# A nanobody against an EthD domain-containing protein

The starting design was a nanobody (VHH) that rested its CDR2 and CDR3 loops on a largely helical surface of its target, an EthD domain-containing protein from Hyphomicrobiales. All structures and binding outcomes described here were computed, and none was measured in an assay.

Target sequence: MARMVVIYPTPENVEAFDRHYFEIHVPLAKKIPGLRKYEVSDGPIATPVGPSSIHRIGTLHFDDLAAIKKAFASPEGQAAAADRRLFAPDDSGVQMFLFDDRDV

Starting nanobody: QVQLQESGGGLVQPGGSLRLSCAASGFTIEDYGMSWVRQAPGEGREWVSDISGLLDVTYYADSVKGRFTIARDNVKNTLYLLMDSLKSDDTAVYYCARIDQDPSGRRRYAYWGQGTQVTVSS

Predicted starting complex, target first:
Amino acid sequence: MARMVVIYPTPENVEAFDRHYFEIHVPLAKKIPGLRKYEVSDGPIATPVGPSSIHRIGTLHFDDLAAIKKAFASPEGQAAAADRRLFAPDDSGVQMFLFDDRDV
Amino acid sequence: QVQLQESGGGLVQPGGSLRLSCAASGFTIEDYGMSWVRQAPGEGREWVSDISGLLDVTYYADSVKGRFTIARDNVKNTLYLLMDSLKSDDTAVYYCARIDQDPSGRRRYAYWGQGTQVTVSS
């Protein structure tokens, strides 16, 4: 299994971010081919050492890293990636991580 | 020894086409986001296009969308900008750059090429 984890810092306008994210971005992302599961954090994100500057964490599940690469080469993947730049621009501090996972 | 070297610029008539190349060394181009940025005479630098590392997601400035295509050849470790329907406003020095993030996750350009001149005139 593999995952793409997207970490969004707290935006200047939380209400506008959430409206766009759930009304526009999530529907676009659900069209991505090969997507097995899409989870998002719900409510405040806690840390054991102090206040979080993170507003939302999204996790997209795929069969493997190759499936993620193929998915984002597709028109649907390109559209979701383009939409992400609209509500979480590259200079906003958004972070994206892709990795294989295994049980240990 | 990260190095980027652009080539393929030249003089072209309006409506013409060019392909710019950016040869990369010291890193694997597939693993990084790459960008084309241009600078017209007497102007600041203007972002043109990006391609994401690994995922091949492409982005374009509105001024070039539909006319320019960013691509890379991972075997040759080379970035390309295919420019069609060129206009006089596209006259600039074109730079390729590697996209990096600072420690806070904000985007920056850590490495730049020397640039290649594109001149569009009748």

Residues are numbered sequentially along each chain, not by an antibody scheme. In the binder's CDR2, Leu55 lay against target Ile68, Phe72 and Leu98, Val57 against Phe72 and Ala81, and Tyr59 against Ala81 and Arg85, while Thr58 hydrogen-bonded to Gln78. Salt bridges joined binder Glu30 (CDR1), Asp50 (CDR2) and Arg107 (CDR3) to target Lys69, Arg85 and Asp90, respectively. Binder Arg106 hydrogen-bonded to the backbone of target Asp91.

Each variant was made from, and compared with, the best design so far, called the parent sequence.

## CDR2 along the target helices

Under L54Y, predicted binding to the target was better. Binder Leu54 had only grazed target Lys69, whereas the tyrosine packed against both Lys69 and the strand residue Leu98. The longer, flat side chain probably reached nonpolar surface that leucine could not. The edit was carried forward.

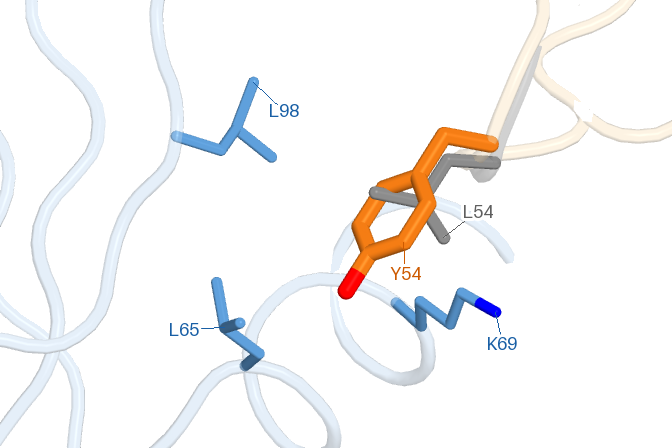
L54Y beside target Leu65, Lys69 and Leu98, with the old side chain gray, the new one orange and target residues blue. Here and below, any dashes link polar atoms that lie close in one sampled model; the description keeps to bonds found in a majority of the models.

Taken on its own, D50V appeared to disfavor binding in the model. Binder Asp50 had packed against target Arg85 and paired with its charge, while valine made no lasting contact. That salt bridge was apparently worth more than relief from the nearby negative charge of target Asp90, and the aspartate stayed.

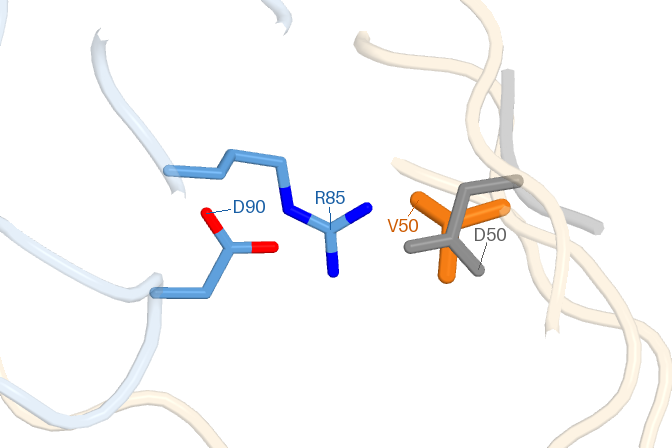
D50V beside target Arg85 and Asp90.

The prediction for V57I was a setback. Isoleucine met target Phe72 and Ala81 as valine had, but binder Tyr54 lost its packing on Lys69. The extra carbon may have shifted the loop, and the edit was dropped.

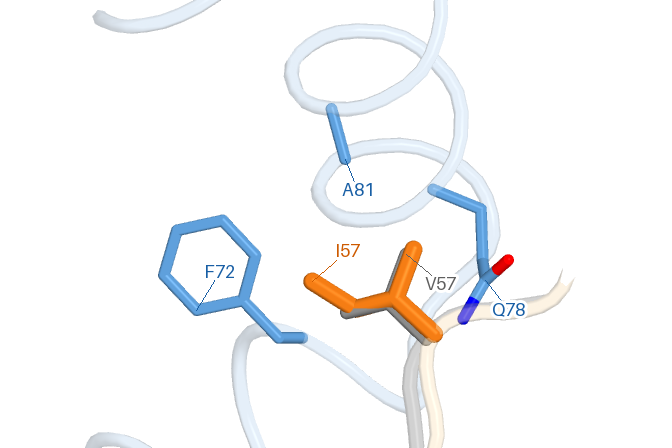
V57I beside target Phe72, Gln78 and Ala81.

## Around target Arg85, Asp90 and Asp91

It would seem that Y54R+R107K left predicted affinity far lower. The pair replaced the binder ring that lay on target Lys69 and Leu98, along with the arginine that bridged to Asp90. The variant could not be placed reliably on the target, so neither edit could be singled out, and both were discarded.

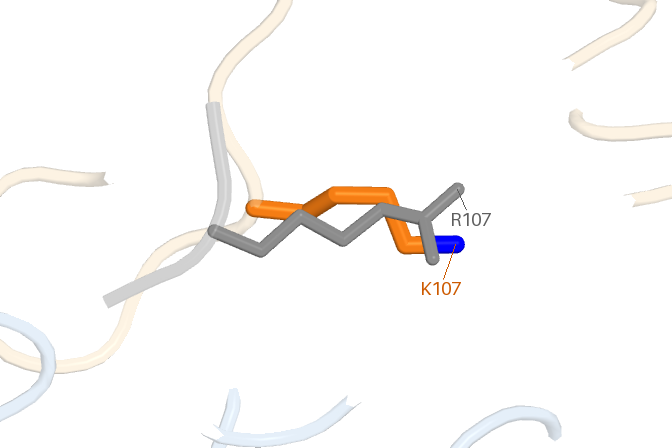
R107K, with the old binder laid onto the new pose and no target residue close enough to draw.

Under Y59K, computed binding was far worse, and no dependable pose emerged. Binder Tyr59 had covered target Ala81 and Arg85. Lysine would remove that aromatic face and bring a positive charge near the arginine, either of which could account for the loss. The parent sequence stood.

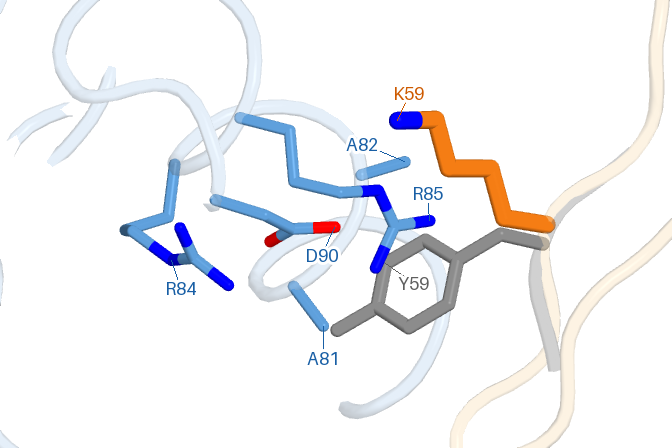
Y59K with target Ala81, Ala82, Arg84, Arg85 and Asp90.

By itself, R106K appeared neutral for predicted binding. In the parent sequence, Arg106 now only brushed target Asp90 and Asp91, and lysine was similarly loose beside Asp91 and Gly93. One long cation could apparently stand in for another at this edge. Although binder Tyr54 gained packing on target Leu65, the edit was not adopted.

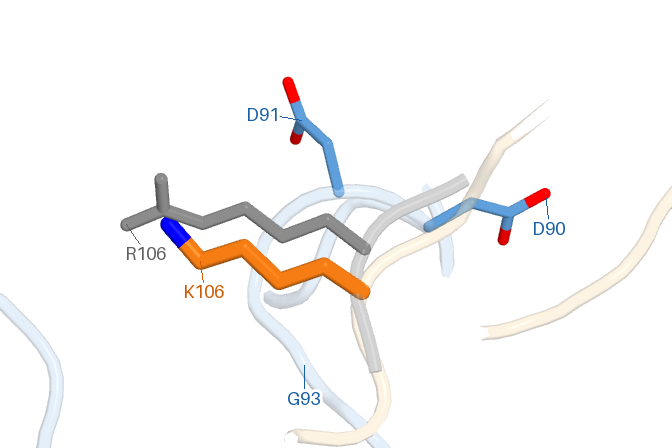
R106K beside target Asp90, Asp91 and Gly93.

For T58K+R106G, the computed result was a setback. Binder Lys58 made a backbone hydrogen bond to target Gln78, which threonine had only skimmed in the parent sequence, while Gly106 had no steady partner. Losing a cation near the target's aspartates, or loosening CDR3, may have outweighed the new bond, but the effects were not separated. Neither edit was kept.

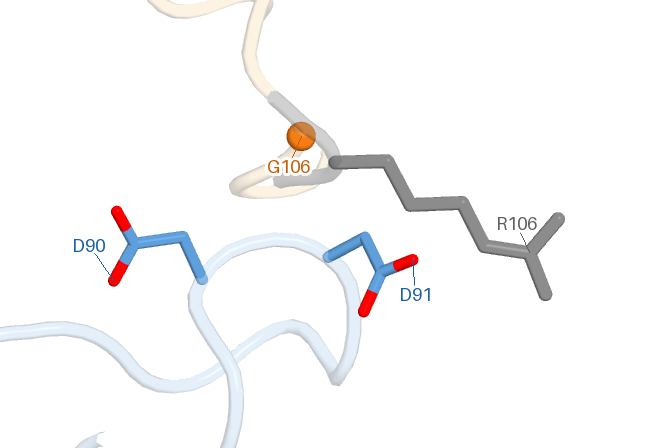
R106G beside target Asp90 and Asp91.

## The surface from target Phe72 to Arg85

V57M seemed to leave modelled affinity lower, and was set aside. Methionine lay against the same target residues as valine, Phe72 and Ala81, so the contacts did not explain the decline. A flexible chain may cost more to hold in place.

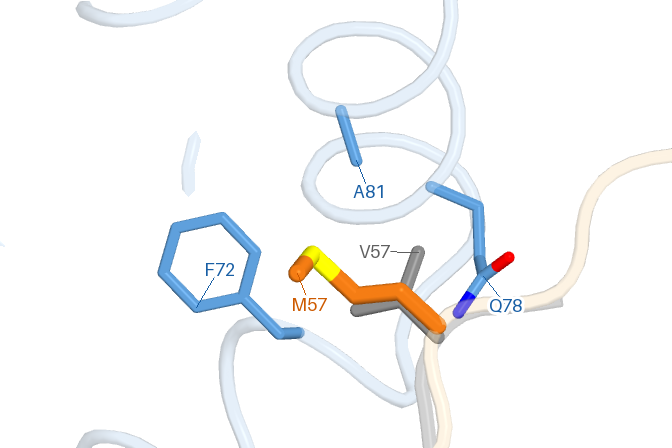
V57M beside target Phe72, Gln78 and Ala81.

Under V57Y+R107F, predicted binding was far worse, with no trustworthy placement of the binder. Tyrosine may have been too bulky for the valine's place on target Phe72 and Ala81, and phenylalanine could not replace the salt bridge to Asp90. Either could have been responsible, and the parent sequence was retained.

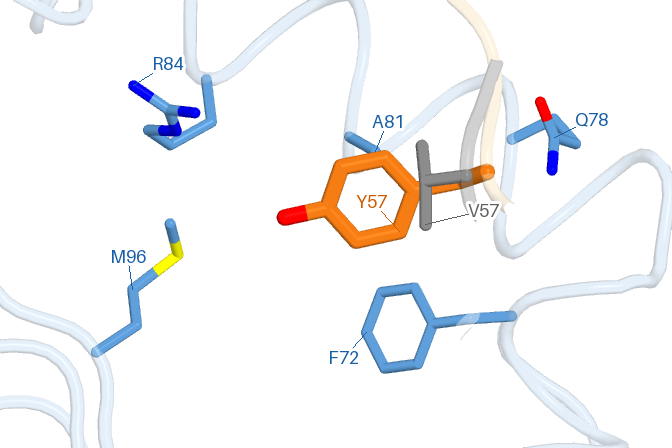
V57Y with target Phe72, Gln78, Ala81, Arg84 and Met96.

Taken together, D50N+G105L appeared to disfavor modelled binding strongly. Neutral Asn50 lost the binder's salt bridge and merely skirted target Arg85 and Asp90. Leu105 gave up the glycine's light contact with target Asp90 and Gly93. New packing of binder Tyr54 on Leu65 evidently did not compensate, and both edits were dropped.

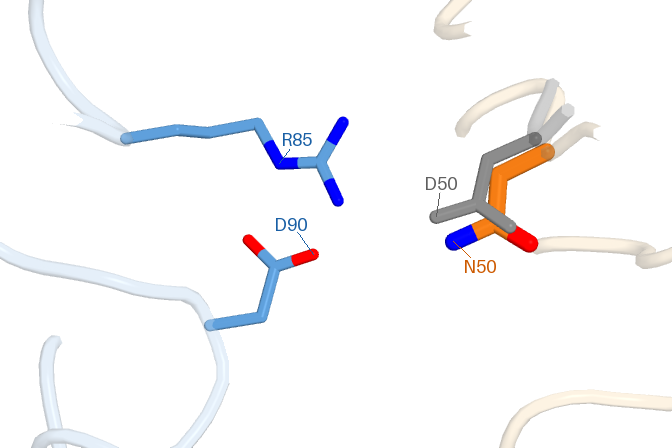
D50N beside target Arg85 and Asp90.

The prediction for Y59W+S104L was an improvement. Binder Trp59 packed on target Arg85 without the tyrosine's packing on Ala81, and Leu104, like serine, hardly reached target Gly93. Binder Asp50 stopped packing on Arg85 but kept its salt bridge. A broad indole ring often suits an arginine, yet the contacts showed no clear gain and neither edit was tested alone. Both joined Tyr54 in the parent sequence.

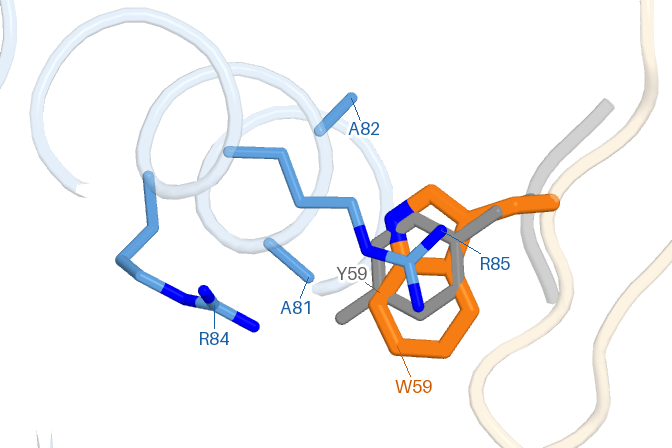
Y59W beside target Ala81, Ala82, Arg84 and Arg85.

## CDR3 beside target Asp91 and Gly93

It would seem that R106W left computed affinity far lower. Binder Arg106 now packed on target Asp91 in the parent sequence, whereas the tryptophan variant found no convincing pose and was discarded. Since lysine had been tolerated, this acidic edge probably preferred a flexible cation to a bulky neutral ring.

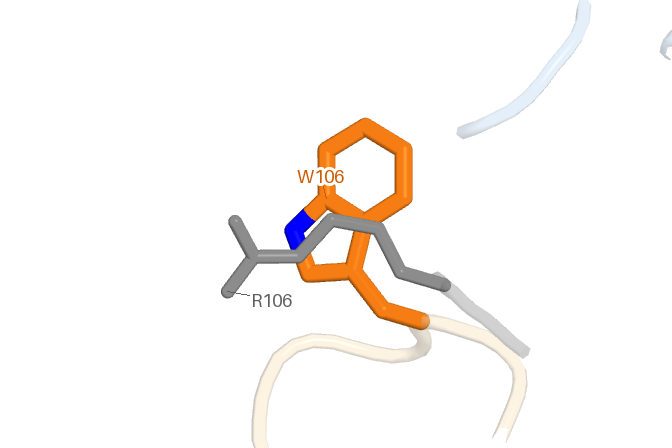
R106W, with the old binder overlaid on the new pose and no target residue within drawing range.

Under L104Y+G105L, modelled binding was far worse. Both binder positions lost their light contact with the target loop around Gly93. Binder Arg106 also came off Asp91, and Arg107 lost a backbone-to-backbone hydrogen bond with Asp90, although Thr58 gained a hydrogen bond to Gln78. The added bulk may have displaced CDR3, and neither edit was kept.

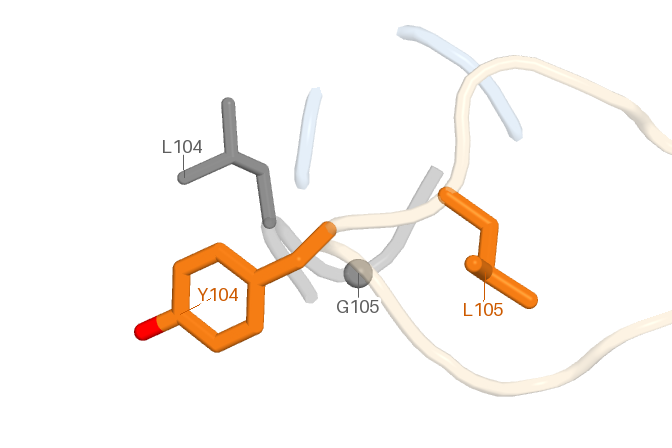
L104Y+G105L, with the old binder laid onto the new pose and no target residue near enough to show.

## CDR2 over target Gln78 and Ala81

As a pair, V57I+W59Y appeared to disfavor predicted binding strongly. Binder Ile57 still met target Phe72 and Ala81, and Tyr59 still met Arg85, but Thr58 lost its backbone hydrogen bond to Gln78. The decline exceeded that of V57I alone, hinting that Trp59 mattered, though the parent sequences differed. Valine and tryptophan remained.

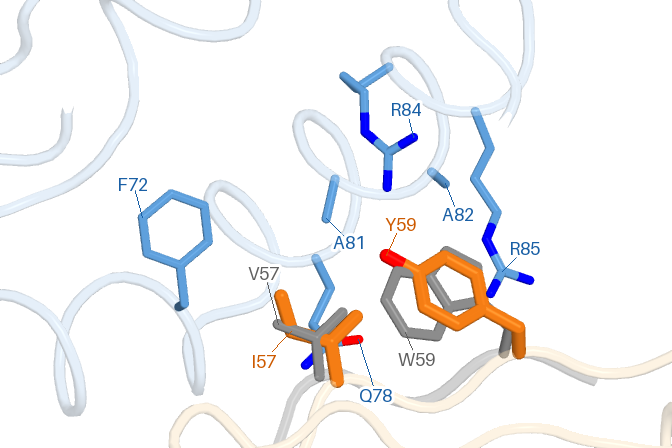
V57I+W59Y with target Phe72, Gln78, Ala81, Ala82, Arg84 and Arg85.

For V57A, the computed result was a large setback. Alanine only grazed target Phe72, Gln78 and Ala81, and binder Leu55 lost the packing it had by then on Lys69. Hydrogen bonds appeared from binder Thr58 to Gln78 and from Trp59 to the Ala81 backbone, but apparently could not replace the valine's nonpolar packing. The edit was dropped.

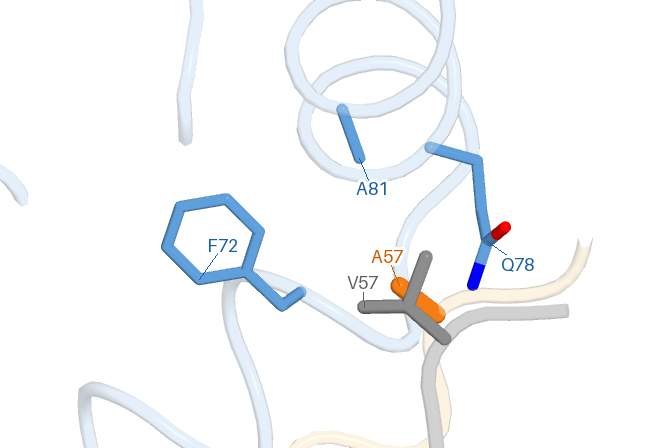
V57A beside target Phe72, Gln78 and Ala81.

V57L seemed to leave predicted affinity lower. Leucine kept the contacts with target Phe72 and Ala81 and added Gln78, so lost packing was no explanation. With smaller and larger replacements both disfavored, the site probably selected for the compact shape of valine, which was retained.

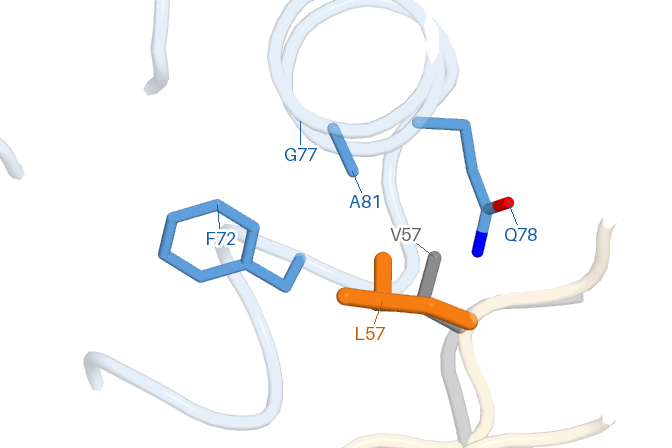
V57L beside target Phe72, Gly77, Gln78 and Ala81.

## The charged and nonpolar faces of the site

Under D50W, computed binding was far worse, and the binder's position became uncertain. Tryptophan could not form the salt bridge that binder Asp50 had made with target Arg85, and its bulk may have added crowding. As with D50V, the result pointed to a need for negative charge, and Asp50 stayed.

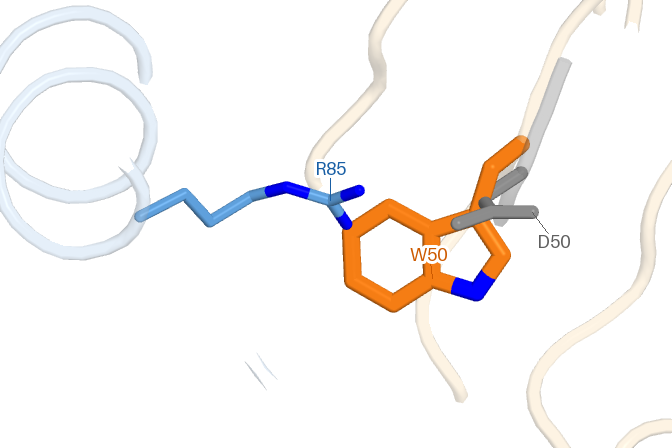
D50W with target Arg85.

Taken together, V57H+L104E appeared to disfavor modelled binding strongly. A polar ring replaced the binder valine on target Phe72 and Ala81, and an acid replaced the leucine near Gly93. Poor fit or repulsion from nearby target aspartates was plausible, but there was no reliable pose to distinguish them. The parent sequence stood.

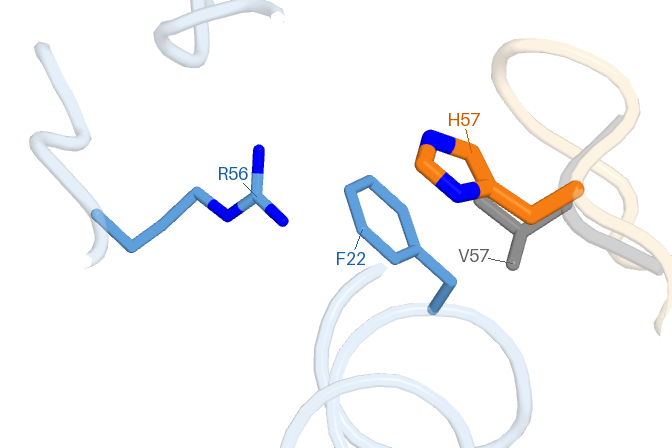
V57H with target Phe22 and Arg56, the old binder laid onto the new pose.

The prediction for L55D+R106Y was a large setback, without a credible pose. Binder Leu55 had nestled among target Ile68, Lys69, Phe72 and Leu98, a mostly nonpolar setting where aspartate would be costly to bury. Tyrosine also removed the cation beside target Asp91. Either might have caused the loss, and neither was carried forward.

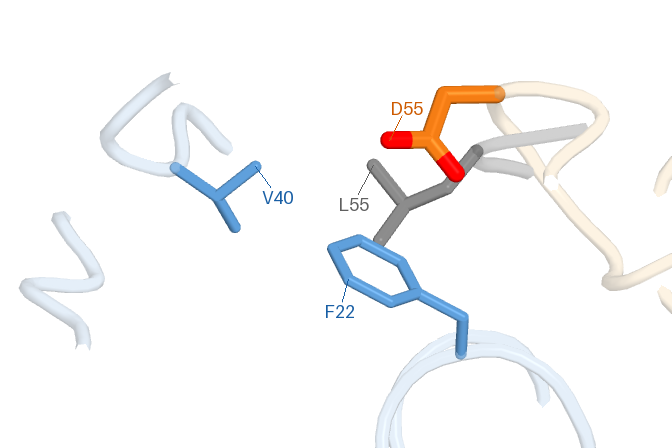
L55D with target Phe22 and Val40, the old binder laid onto the new pose.

## The whole interface

The best design overall carried L54Y+Y59W+S104L. Its predicted binding was far better than that of the starting design, and its interface was modelled with moderate confidence.

Final nanobody: QVQLQESGGGLVQPGGSLRLSCAASGFTIEDYGMSWVRQAPGEGREWVSDISGYLDVTWYADSVKGRFTIARDNVKNTLYLLMDSLKSDDTAVYYCARIDQDPLGRRRYAYWGQGTQVTVSS

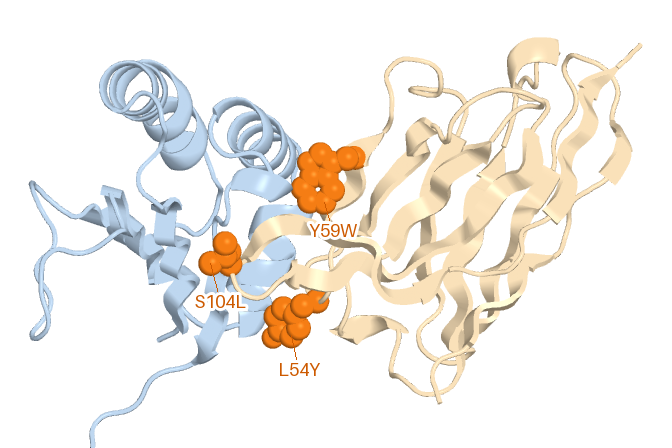
The final complex, with the target pale blue, the binder pale orange and the side chains changed by L54Y+Y59W+S104L as orange spheres.

The predictions favored a binder whose CDR2 covered the target's nonpolar patch, with an aromatic Tyr54 on Leu65, Lys69 and Leu98, an aliphatic Leu55 around Ile68 and Phe72, and a compact Val57 on Phe72 and Ala81. Target Arg85 was best served by an acid at binder position 50 and an aromatic ring at 59, where tryptophan did best in company with Leu104. In CDR3, the favored arrangement put a flexible cation at 106 and Arg107 against target Asp91 and Asp90. The case for Leu55, Gly105 and Arg107 rested only on their contacts and on paired edits, and the salt bridge from binder Glu30 to target Lys69 went untested.

The predictions disfavored removing the charge at binder position 50, enlarging or shrinking Val57, placing lysine at 59, and putting aromatic rings at 106 or leucine at 105, although the last was tried only alongside other edits.